Antibody variants against SRP19 from Methanococcus maripaludis

The binder covered a helix and the loop leading into it on the signal recognition particle 19 kDa protein of Methanococcus maripaludis. With its neighboring segments, this surface offered lysines, acidic groups, exposed backbone and nonpolar patches.

Target sequence: MKEIILWPAYIDLKRTKNEGRKVPKEIAIQNPKLKEIASKIKKMGLEYSVENKKSYPKESWEICGYIKVKVDESTSKLQFLKEICINMK

Starting antibody Fv: VH: EVQLVQSGAEVKKPGSSVKVSCKASGYDFNYEFLHWVRQAPGQGLEWIGEIFPNSGYTNYNQKFKDRATLTVDKSTSTAYMELSSLRSEDTAVYYCARMGSLIYPSEDSLIWGQGTLVTVSS VL: DIQMTQSPSSVSASVGDRVTITCKASQGIDNELAWYQQKPGKSPKLLIYAIGSRGSGVPSRFSDSGSGTDFTLTISSLQPEDFATYFCQQYDSDPYTFGGGTKVEIK

Predicted starting complex, target first:
């Protein structure tokens, strides 16, 4: 098992890829909230923890938090993020 | 055992289209991404795009987005890649592939089809 | 797009030699890299992914290292069946991109 760090910026429609978005705009989420993301991860049956009051590295002055998700070693982070987005829409 | 079995070689004329099939077995086809990649003779590999069969979500390499169409038939666990407006530069071996697992990982999650040679000549 | 620069483009080596192949990513890709072996007329076969995760049936003489932008595949003692072309591939970011390949020839 490995842990993936999921920052809301990774799926945020309002960010460019240079600003940290990792998924295509077509499936990105407007104003993604930690609670909403965690709800989808919970429904997927995955082990996770929510870390509030942490800054996203590229915007260290903004506190947004992140989620740690336990996944198998073979899991592609990008495909996982896309699956989250597809299921949130 | 995960398997991806592709349709046979094709010879096409410039300006036509080709549709390559990829039949999947041994895993939950609807809930894993399937990718398409090509390799021109003596050249490297190019990613064409991906499809998530359950939702029909597709995502294309910008190079191919105007000419490539990825589809699936969920009832037969078969994926299709159609490439239109063929040119001689599209002569390549086309592969379907899995490039990781979402939830239920195994070493079979990085498996390629046997390849389909598409030759475009006048 | 993330450019994967692979070197060398070819190498000739003897059985028992140590062969080292490198890939450099144009931006950080963490450990989201896979190495493939491809023999003539065959599809690519996975060797190693996620740095150190060896594919099924892959001999222990194949190992990799690196993180971020600089990655290495090592064949510790080259065998006759290792004649092939080797590719790296990043899966950190769309579009997925591949190194140009390294052809390993056995003397």
């Amino acid at each position: 098992m490995k842990e993936i760090i999921l920052w809301p910026a990774y799926i945020d429609l309002k960010r460019t890829k240079n600003e940290g978005r990792k998924v295509p705009k077509e499936i990105a989420i407007q104003n993604p909230k930690l609670k909403e993301i965690a709800s989808k991860i919970k429904k997927m049956g995955l082990e996770y923890s929510v870390e509030n009051k942490k800054s996203y590295p590229k915007e260290s002055w903004e506190i947004c938090g992140y989620i740690k998700v336990k996944v198998d070693e073979s899991t592609s982070k990008l495909q996982f993020l896309k699956e989250i987005c597809i299921n949130m829409k | 055992e995960v398997q991806l079995v592709q349709s046979g070689a094709e010879v096409k004329k410039p300006g036509s289209s080709v549709k390559v099939s990829c039949k999947a077995s041994g895993y939950d086809f609807n809930y894993e991404f399937l990718h398409w990649v090509r390799q021109a003779p003596g050249q490297g590999l190019e990613w064409i795009g991906e499809i998530f069969p359950n939702s029909g979500y597709t995502n294309y390499n910008q190079k191919f987005k105007d000419r490539a169409t990825l589809t699936v038939d969920k009832s037969t666990s078969t994926a299709y890649m159609e490439l239109s407006s063929l040119r001689s530069e599209d002569t390549a071996v086309y592969y379907c592939a899995r490039m990781g697992s979402l939830i239920y990982p195994s070493e079979d999650s990085l498996i390629w089809g046997q390849g389909t040679l598409v030759t475009v000549s006048s | 797009d993330i450019q994967m620069t692979q070197s060398p483009s070819s190498v000739s080596a003897s059985v028992g030699d140590r062969v080292t192949i490198t890939c450099k990513a144009s931006q950080g890709i963490d450990n989201e890299l896979a190495w493939y072996q491809q023999k003539p007329g065959k599809s690519p076969k996975l060797l190693i992914y996620a740095i150190g995760s060896r594919g099924s049936g892959v001999p222990s003489r194949f190992s990799d290292s690196g993180s971020g932008t600089d990655f290495t595949l090592t064949i510790s003692s080259l065998q006759p069946e290792d004649f092939a072309t080797y590719f790296c591939q990043q899966y950190d970011s769309d579009p997925y991109t591949f190194g140009g390949g390294t052809k390993v020839e056995i003397k």

All structures and binding effects here were predicted by computer, not measured at the bench. Binder residues carry H: (heavy chain) or L: (light chain), and target residues have no prefix. Numbering is sequential along each chain. Each mutant was built on, and compared with, the baseline, meaning the best design up to that point.

1. H:L102->S and H:S106->P altered CDR-H3, where the leucine rested against Q79, F80 and E83 and the serine grazed S74. By the model's reckoning, this mutant bound more weakly than the baseline, and it was dropped. No reliable bound structure emerged, so contacts could not explain the decline. Proline may have constrained the loop unfavorably, but its effect was not isolated.

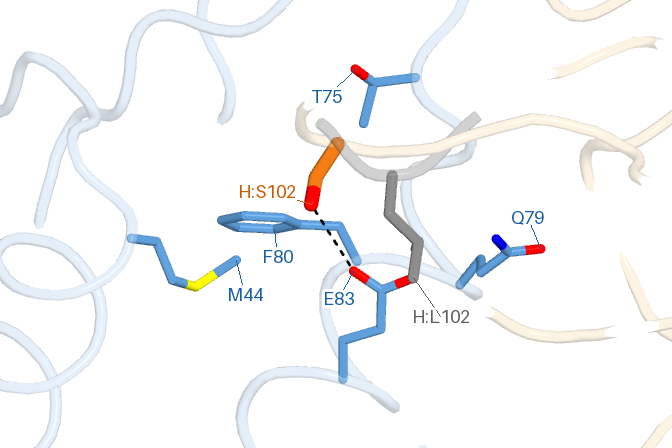
H:L102->S, with the old side chain gray, the new one orange, and target residues M44, T75, Q79, F80 and E83 blue. Each close-up shows one of several predicted models, with close polar atoms joined by dashes; the text goes by what most predictions agree on, which may be fewer bonds.

2. H:H35->Q replaced a CDR-H1 hydrogen-bond partner of Q79, and L:Y91->S removed a CDR-L3 ring lying against S76. Relative to the baseline, the pair seemed to leave predicted complex formation unaffected, and it was not kept. The glutamine only brushed Q79, and the serine L78. Neither original contact appeared essential, although new packing of H:F33 against I86 may have compensated.

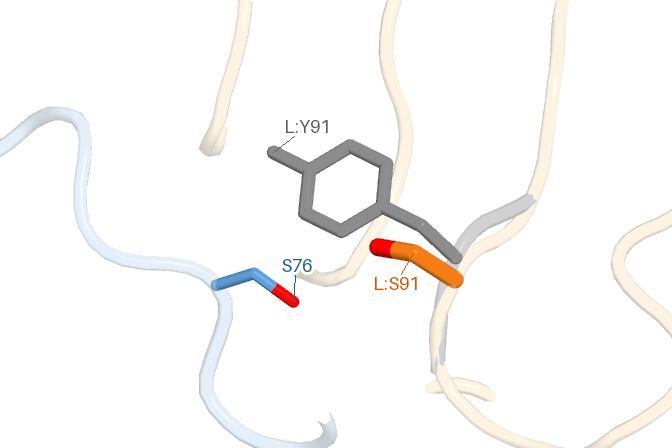
L:Y91->S beside target residue S76.

3. H:S101->Q lengthened a CDR-H3 residue that lightly touched S74, T75 and S76. With this change, the target was expected to find the antibody an unchanged partner, so the baseline stood. Glutamine lay against S74 and made a main-chain hydrogen bond with S76. Losses elsewhere, including the H:H35 bond to Q79, may have offset the gains.

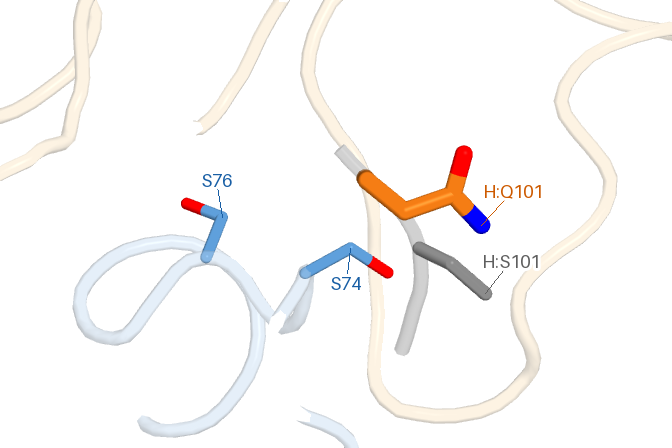
H:S101->Q near target residues S74 and S76.

4. H:S101->N and H:L102->Y changed that same serine and the leucine contacting Q79, F80 and E83. Modelled association deteriorated, and the mutant was discarded. Asparagine formed backbone hydrogen bonds with S74 and T75, while tyrosine spread over M44, L46, T75 and F80 and hydrogen-bonded to E83. However, H:E32 now sat near the similarly charged E83, and L:D92 lost its salt bridge to K22. Electrostatic costs may have outweighed the extra packing.

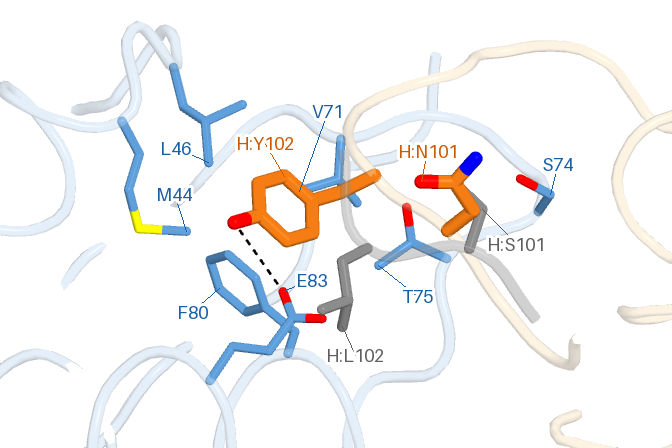
H:L102->Y and H:S101->N among target residues including M44, L46, S74, T75, F80 and E83.

5. H:F33->L and L:Y91->L replaced two aromatic rings, the first in CDR-H1 against Q79 and K82, the second against S76. Predicted affinity fell far below the baseline, which was retained. The mutant could not be placed reliably on the target. Because mutant 2 had tolerated losing the light-chain ring, H:F33 was the likelier sensitive position, though leucine could have fitted poorly at either.

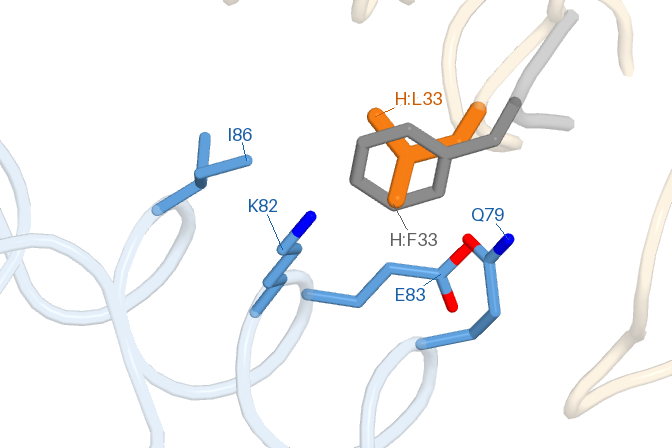
H:F33->L facing target residues Q79, K82, E83 and I86.

6. H:S101->G removed the side chain skimming S74 through S76, while H:L110->F enlarged a CDR-H3 residue with no persistent target contact. The model rated this mutant a far stronger binder, and it became the baseline. Glycine's backbone hydrogen-bonded to those of S74 and S76, and its neighbors gained backbone bonds, H:G100 to Q79 and H:L102 to T75. Phenylalanine only grazed S74. Glycine's flexibility may have let the loop settle closer, or phenylalanine may have supported its shape; the two effects were not separated.

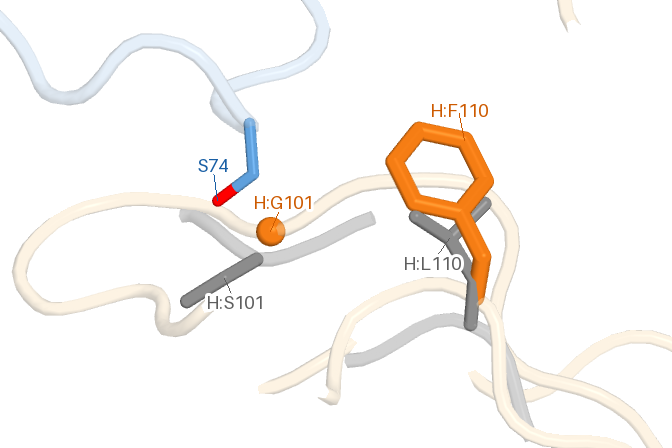
H:S101->G and H:L110->F with target residue S74.

7. H:M99->L and H:P105->Y changed CDR-H3 residues that respectively made a backbone hydrogen bond to Q79 and rested on D72. Computed complex formation seemed unaffected, and neither change was adopted. Leucine preserved the Q79 bond, as a backbone contact would allow, and tyrosine made a backbone bond to S74. Other new loop contacts perhaps balanced losses such as the H:G100 bond to Q79.

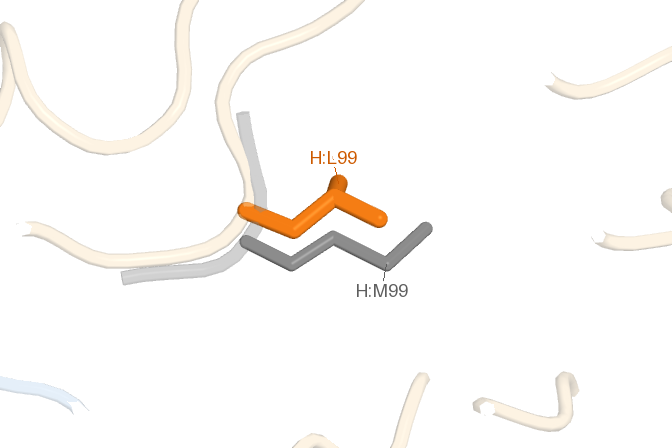
H:M99->L, with no target residue close enough to be drawn.

8. H:P105->Y again replaced the proline against D72, now alongside L:S53->N, at a CDR-L2 position that scarcely reached E73. The target was predicted to find this an equally tight partner, so the baseline remained. Tyrosine brushed S74, and asparagine stayed marginal to E73. H:S106 took up contact with D72, possibly replacing what proline had supplied.

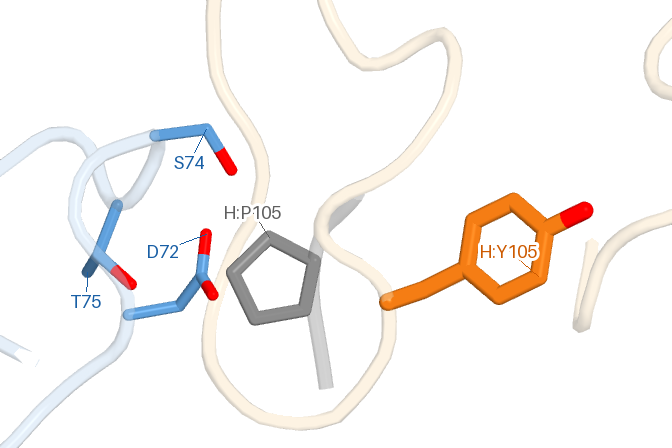
H:P105->Y near target residues D72, S74 and T75.

9. H:I103->Y, H:Y104->R and L:S53->N came together. In CDR-H3, the isoleucine had leaned on M44 and L46 and the tyrosine had grazed M44; the light-chain serine had skimmed E73. Modelled association improved slightly, and all three changes entered the baseline. H:Y103 reached F80 as well as M44 and L46, whereas arginine made no lasting contact and asparagine remained peripheral. Broader coverage of this nonpolar patch was a plausible cause, though not tested alone.

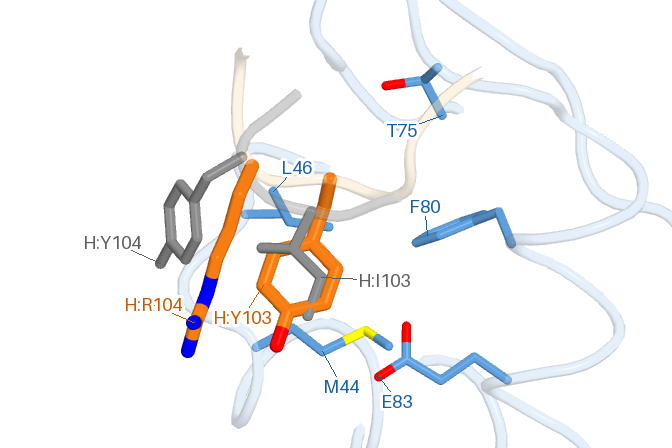
H:I103->Y and H:Y104->R with target residues M44, L46, T75, F80 and E83.

10. H:L102->T shortened a residue that lay against Q79 and E83 and made a backbone hydrogen bond to T75. Predicted affinity rose slightly, making this the new baseline. Threonine kept those contacts and added a hydrogen bond to E83, which H:Y103 now also touched. A small hydroxyl-bearing side chain probably suited this polar edge of the patch.

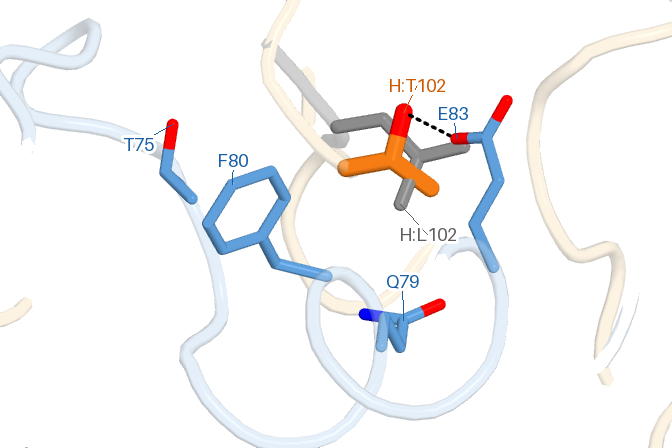
H:L102->T beside target residues T75, Q79, F80 and E83.

11. L:D94->W replaced a CDR-L3 aspartate that formed a salt bridge with K82. By the model's estimate, the mutant was a weaker binder, and aspartate stayed. Tryptophan contacted K17, V23, P24 and L78, but the K82 bridge disappeared, along with the L:D92 bridge to K22 and the H:T102 bond to T75. Added bulk apparently could not repay the lost polar interactions in this lysine-rich region.

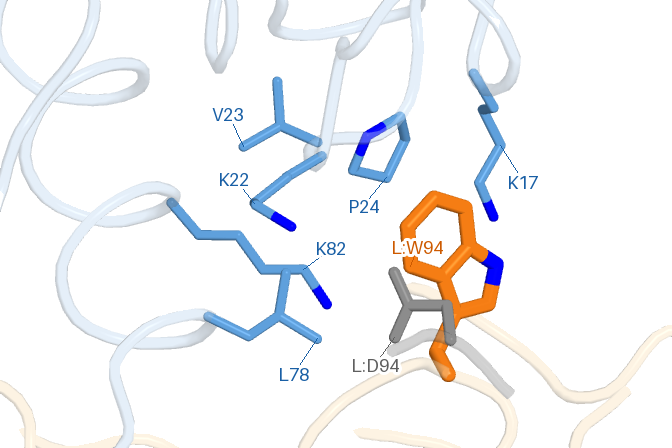
L:D94->W among target residues K17, K22, V23, P24, L78 and K82.

12. H:M99->N, H:G101->H and L:Y96->W changed, respectively, a backbone partner of Q79, a backbone partner of S74 and S76, and a CDR-L3 ring against L78. Relative to the baseline, predicted complex formation was about the same, and none was kept. Asparagine retained the Q79 bond, histidine made backbone bonds to S74 and T75, and tryptophan merely brushed Q79. Glycine thus seemed replaceable in this combination, perhaps because backbone bonding persisted and H:F110 now pressed against S74.

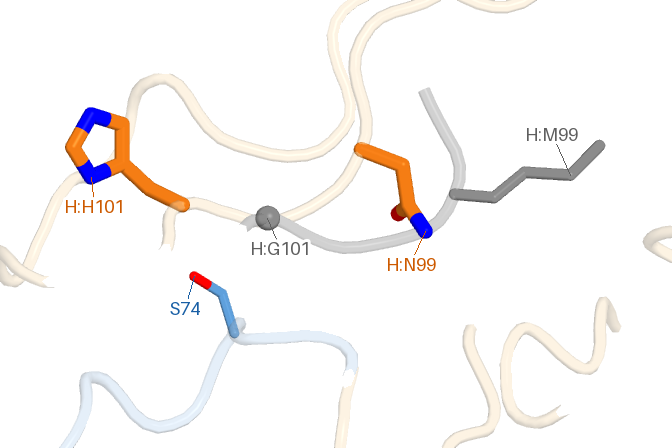
H:G101->H and H:M99->N with target residue S74.

13. H:T102->S removed a methyl group from the residue that contacted Q79 and hydrogen-bonded to T75 and E83. The target was expected to find this partner neither tighter nor looser, so threonine remained. Serine kept only the backbone bond to T75, while H:S106 gained one to S74, possibly compensating. This tolerance cast suspicion on the proline in mutant 1, although the surrounding loop had since changed.

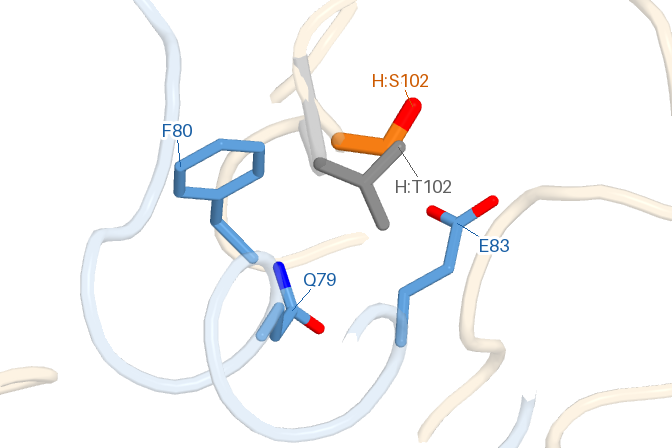
H:T102->S facing target residues Q79, F80 and E83.

14. H:F52->Y added a hydroxyl to the CDR-H2 ring resting on E83 and I86. Computed association seemed to hold, and the baseline stood. Tyrosine preserved the packing and hydrogen-bonded to E83, while L:D92 lost its K22 bridge. These may have cancelled, or the new bond may simply have replaced one with water.

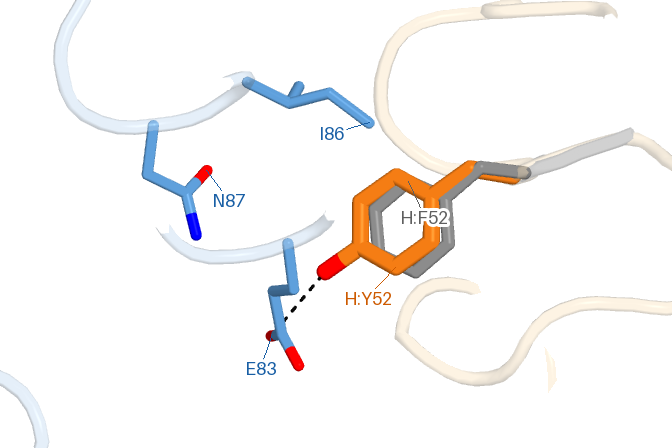
H:F52->Y beside target residues E83, I86 and N87.

15. H:N59->Y enlarged a CDR-H2 residue in faint contact with P24 and K82. Predicted affinity showed no real departure from the baseline, and the change was left out. Tyrosine settled against P24 and E26, and L:Y96 gained a hydrogen bond to Q79, but H:H35 and H:G100 lost theirs. The interface apparently traded contacts without a net gain.

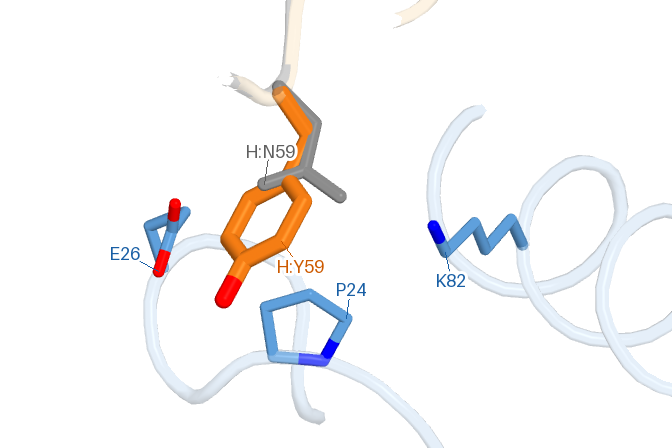
H:N59->Y near target residues P24, E26 and K82.

The best design was mutant 10, carrying H:S101->G, H:L102->T, H:I103->Y, H:Y104->R, H:L110->F and L:S53->N. It was predicted to bind far better than the starting antibody, with a confidently modelled interface.

Final sequence: VH: EVQLVQSGAEVKKPGSSVKVSCKASGYDFNYEFLHWVRQAPGQGLEWIGEIFPNSGYTNYNQKFKDRATLTVDKSTSTAYMELSSLRSEDTAVYYCARMGGTYRPSEDSFIWGQGTLVTVSS VL: DIQMTQSPSSVSASVGDRVTITCKASQGIDNELAWYQQKPGKSPKLLIYAIGNRGSGVPSRFSDSGSGTDFTLTISSLQPEDFATYFCQQYDSDPYTFGGGTKVEIK

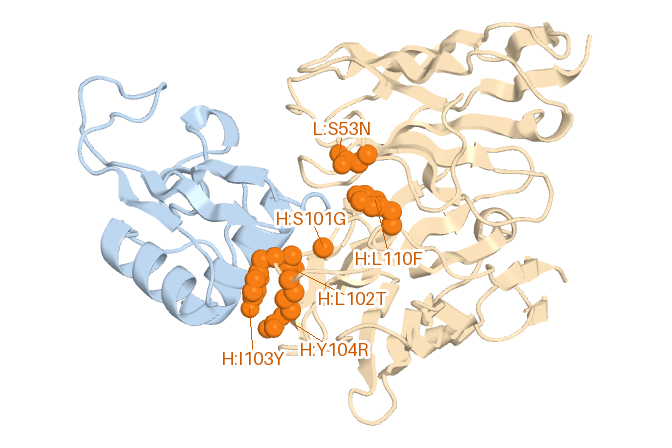
The final complex, with the target pale blue, the binder pale orange, and side chains that differ from the start as orange spheres.

The predictions favored a CDR-H3 that made backbone hydrogen bonds from H:99 through H:102 to S74, T75, S76 and Q79. The largest gain came from H:G101 and H:F110 together. Smaller gains accompanied an aromatic H:103 over M44, L46 and F80, introduced with other changes, and threonine at H:102 beside E83, where serine served about equally well.

Around that loop, the favored design kept aromatic rings at H:33, H:52 and H:57 against the helix. Acidic side chains met the lysines: H:E50 and L:D94 at K82, L:D30 at K77, and L:D92 at K22, although the last two bridges were sometimes lost without a net penalty. The predictions argued against tryptophan at L:94 and against three pairings: leucines at H:33 and L:91, H:S102 with H:P106, and H:N101 with H:Y102. Extra contacts alone were a poor guide to predicted affinity, since they often came with losses elsewhere.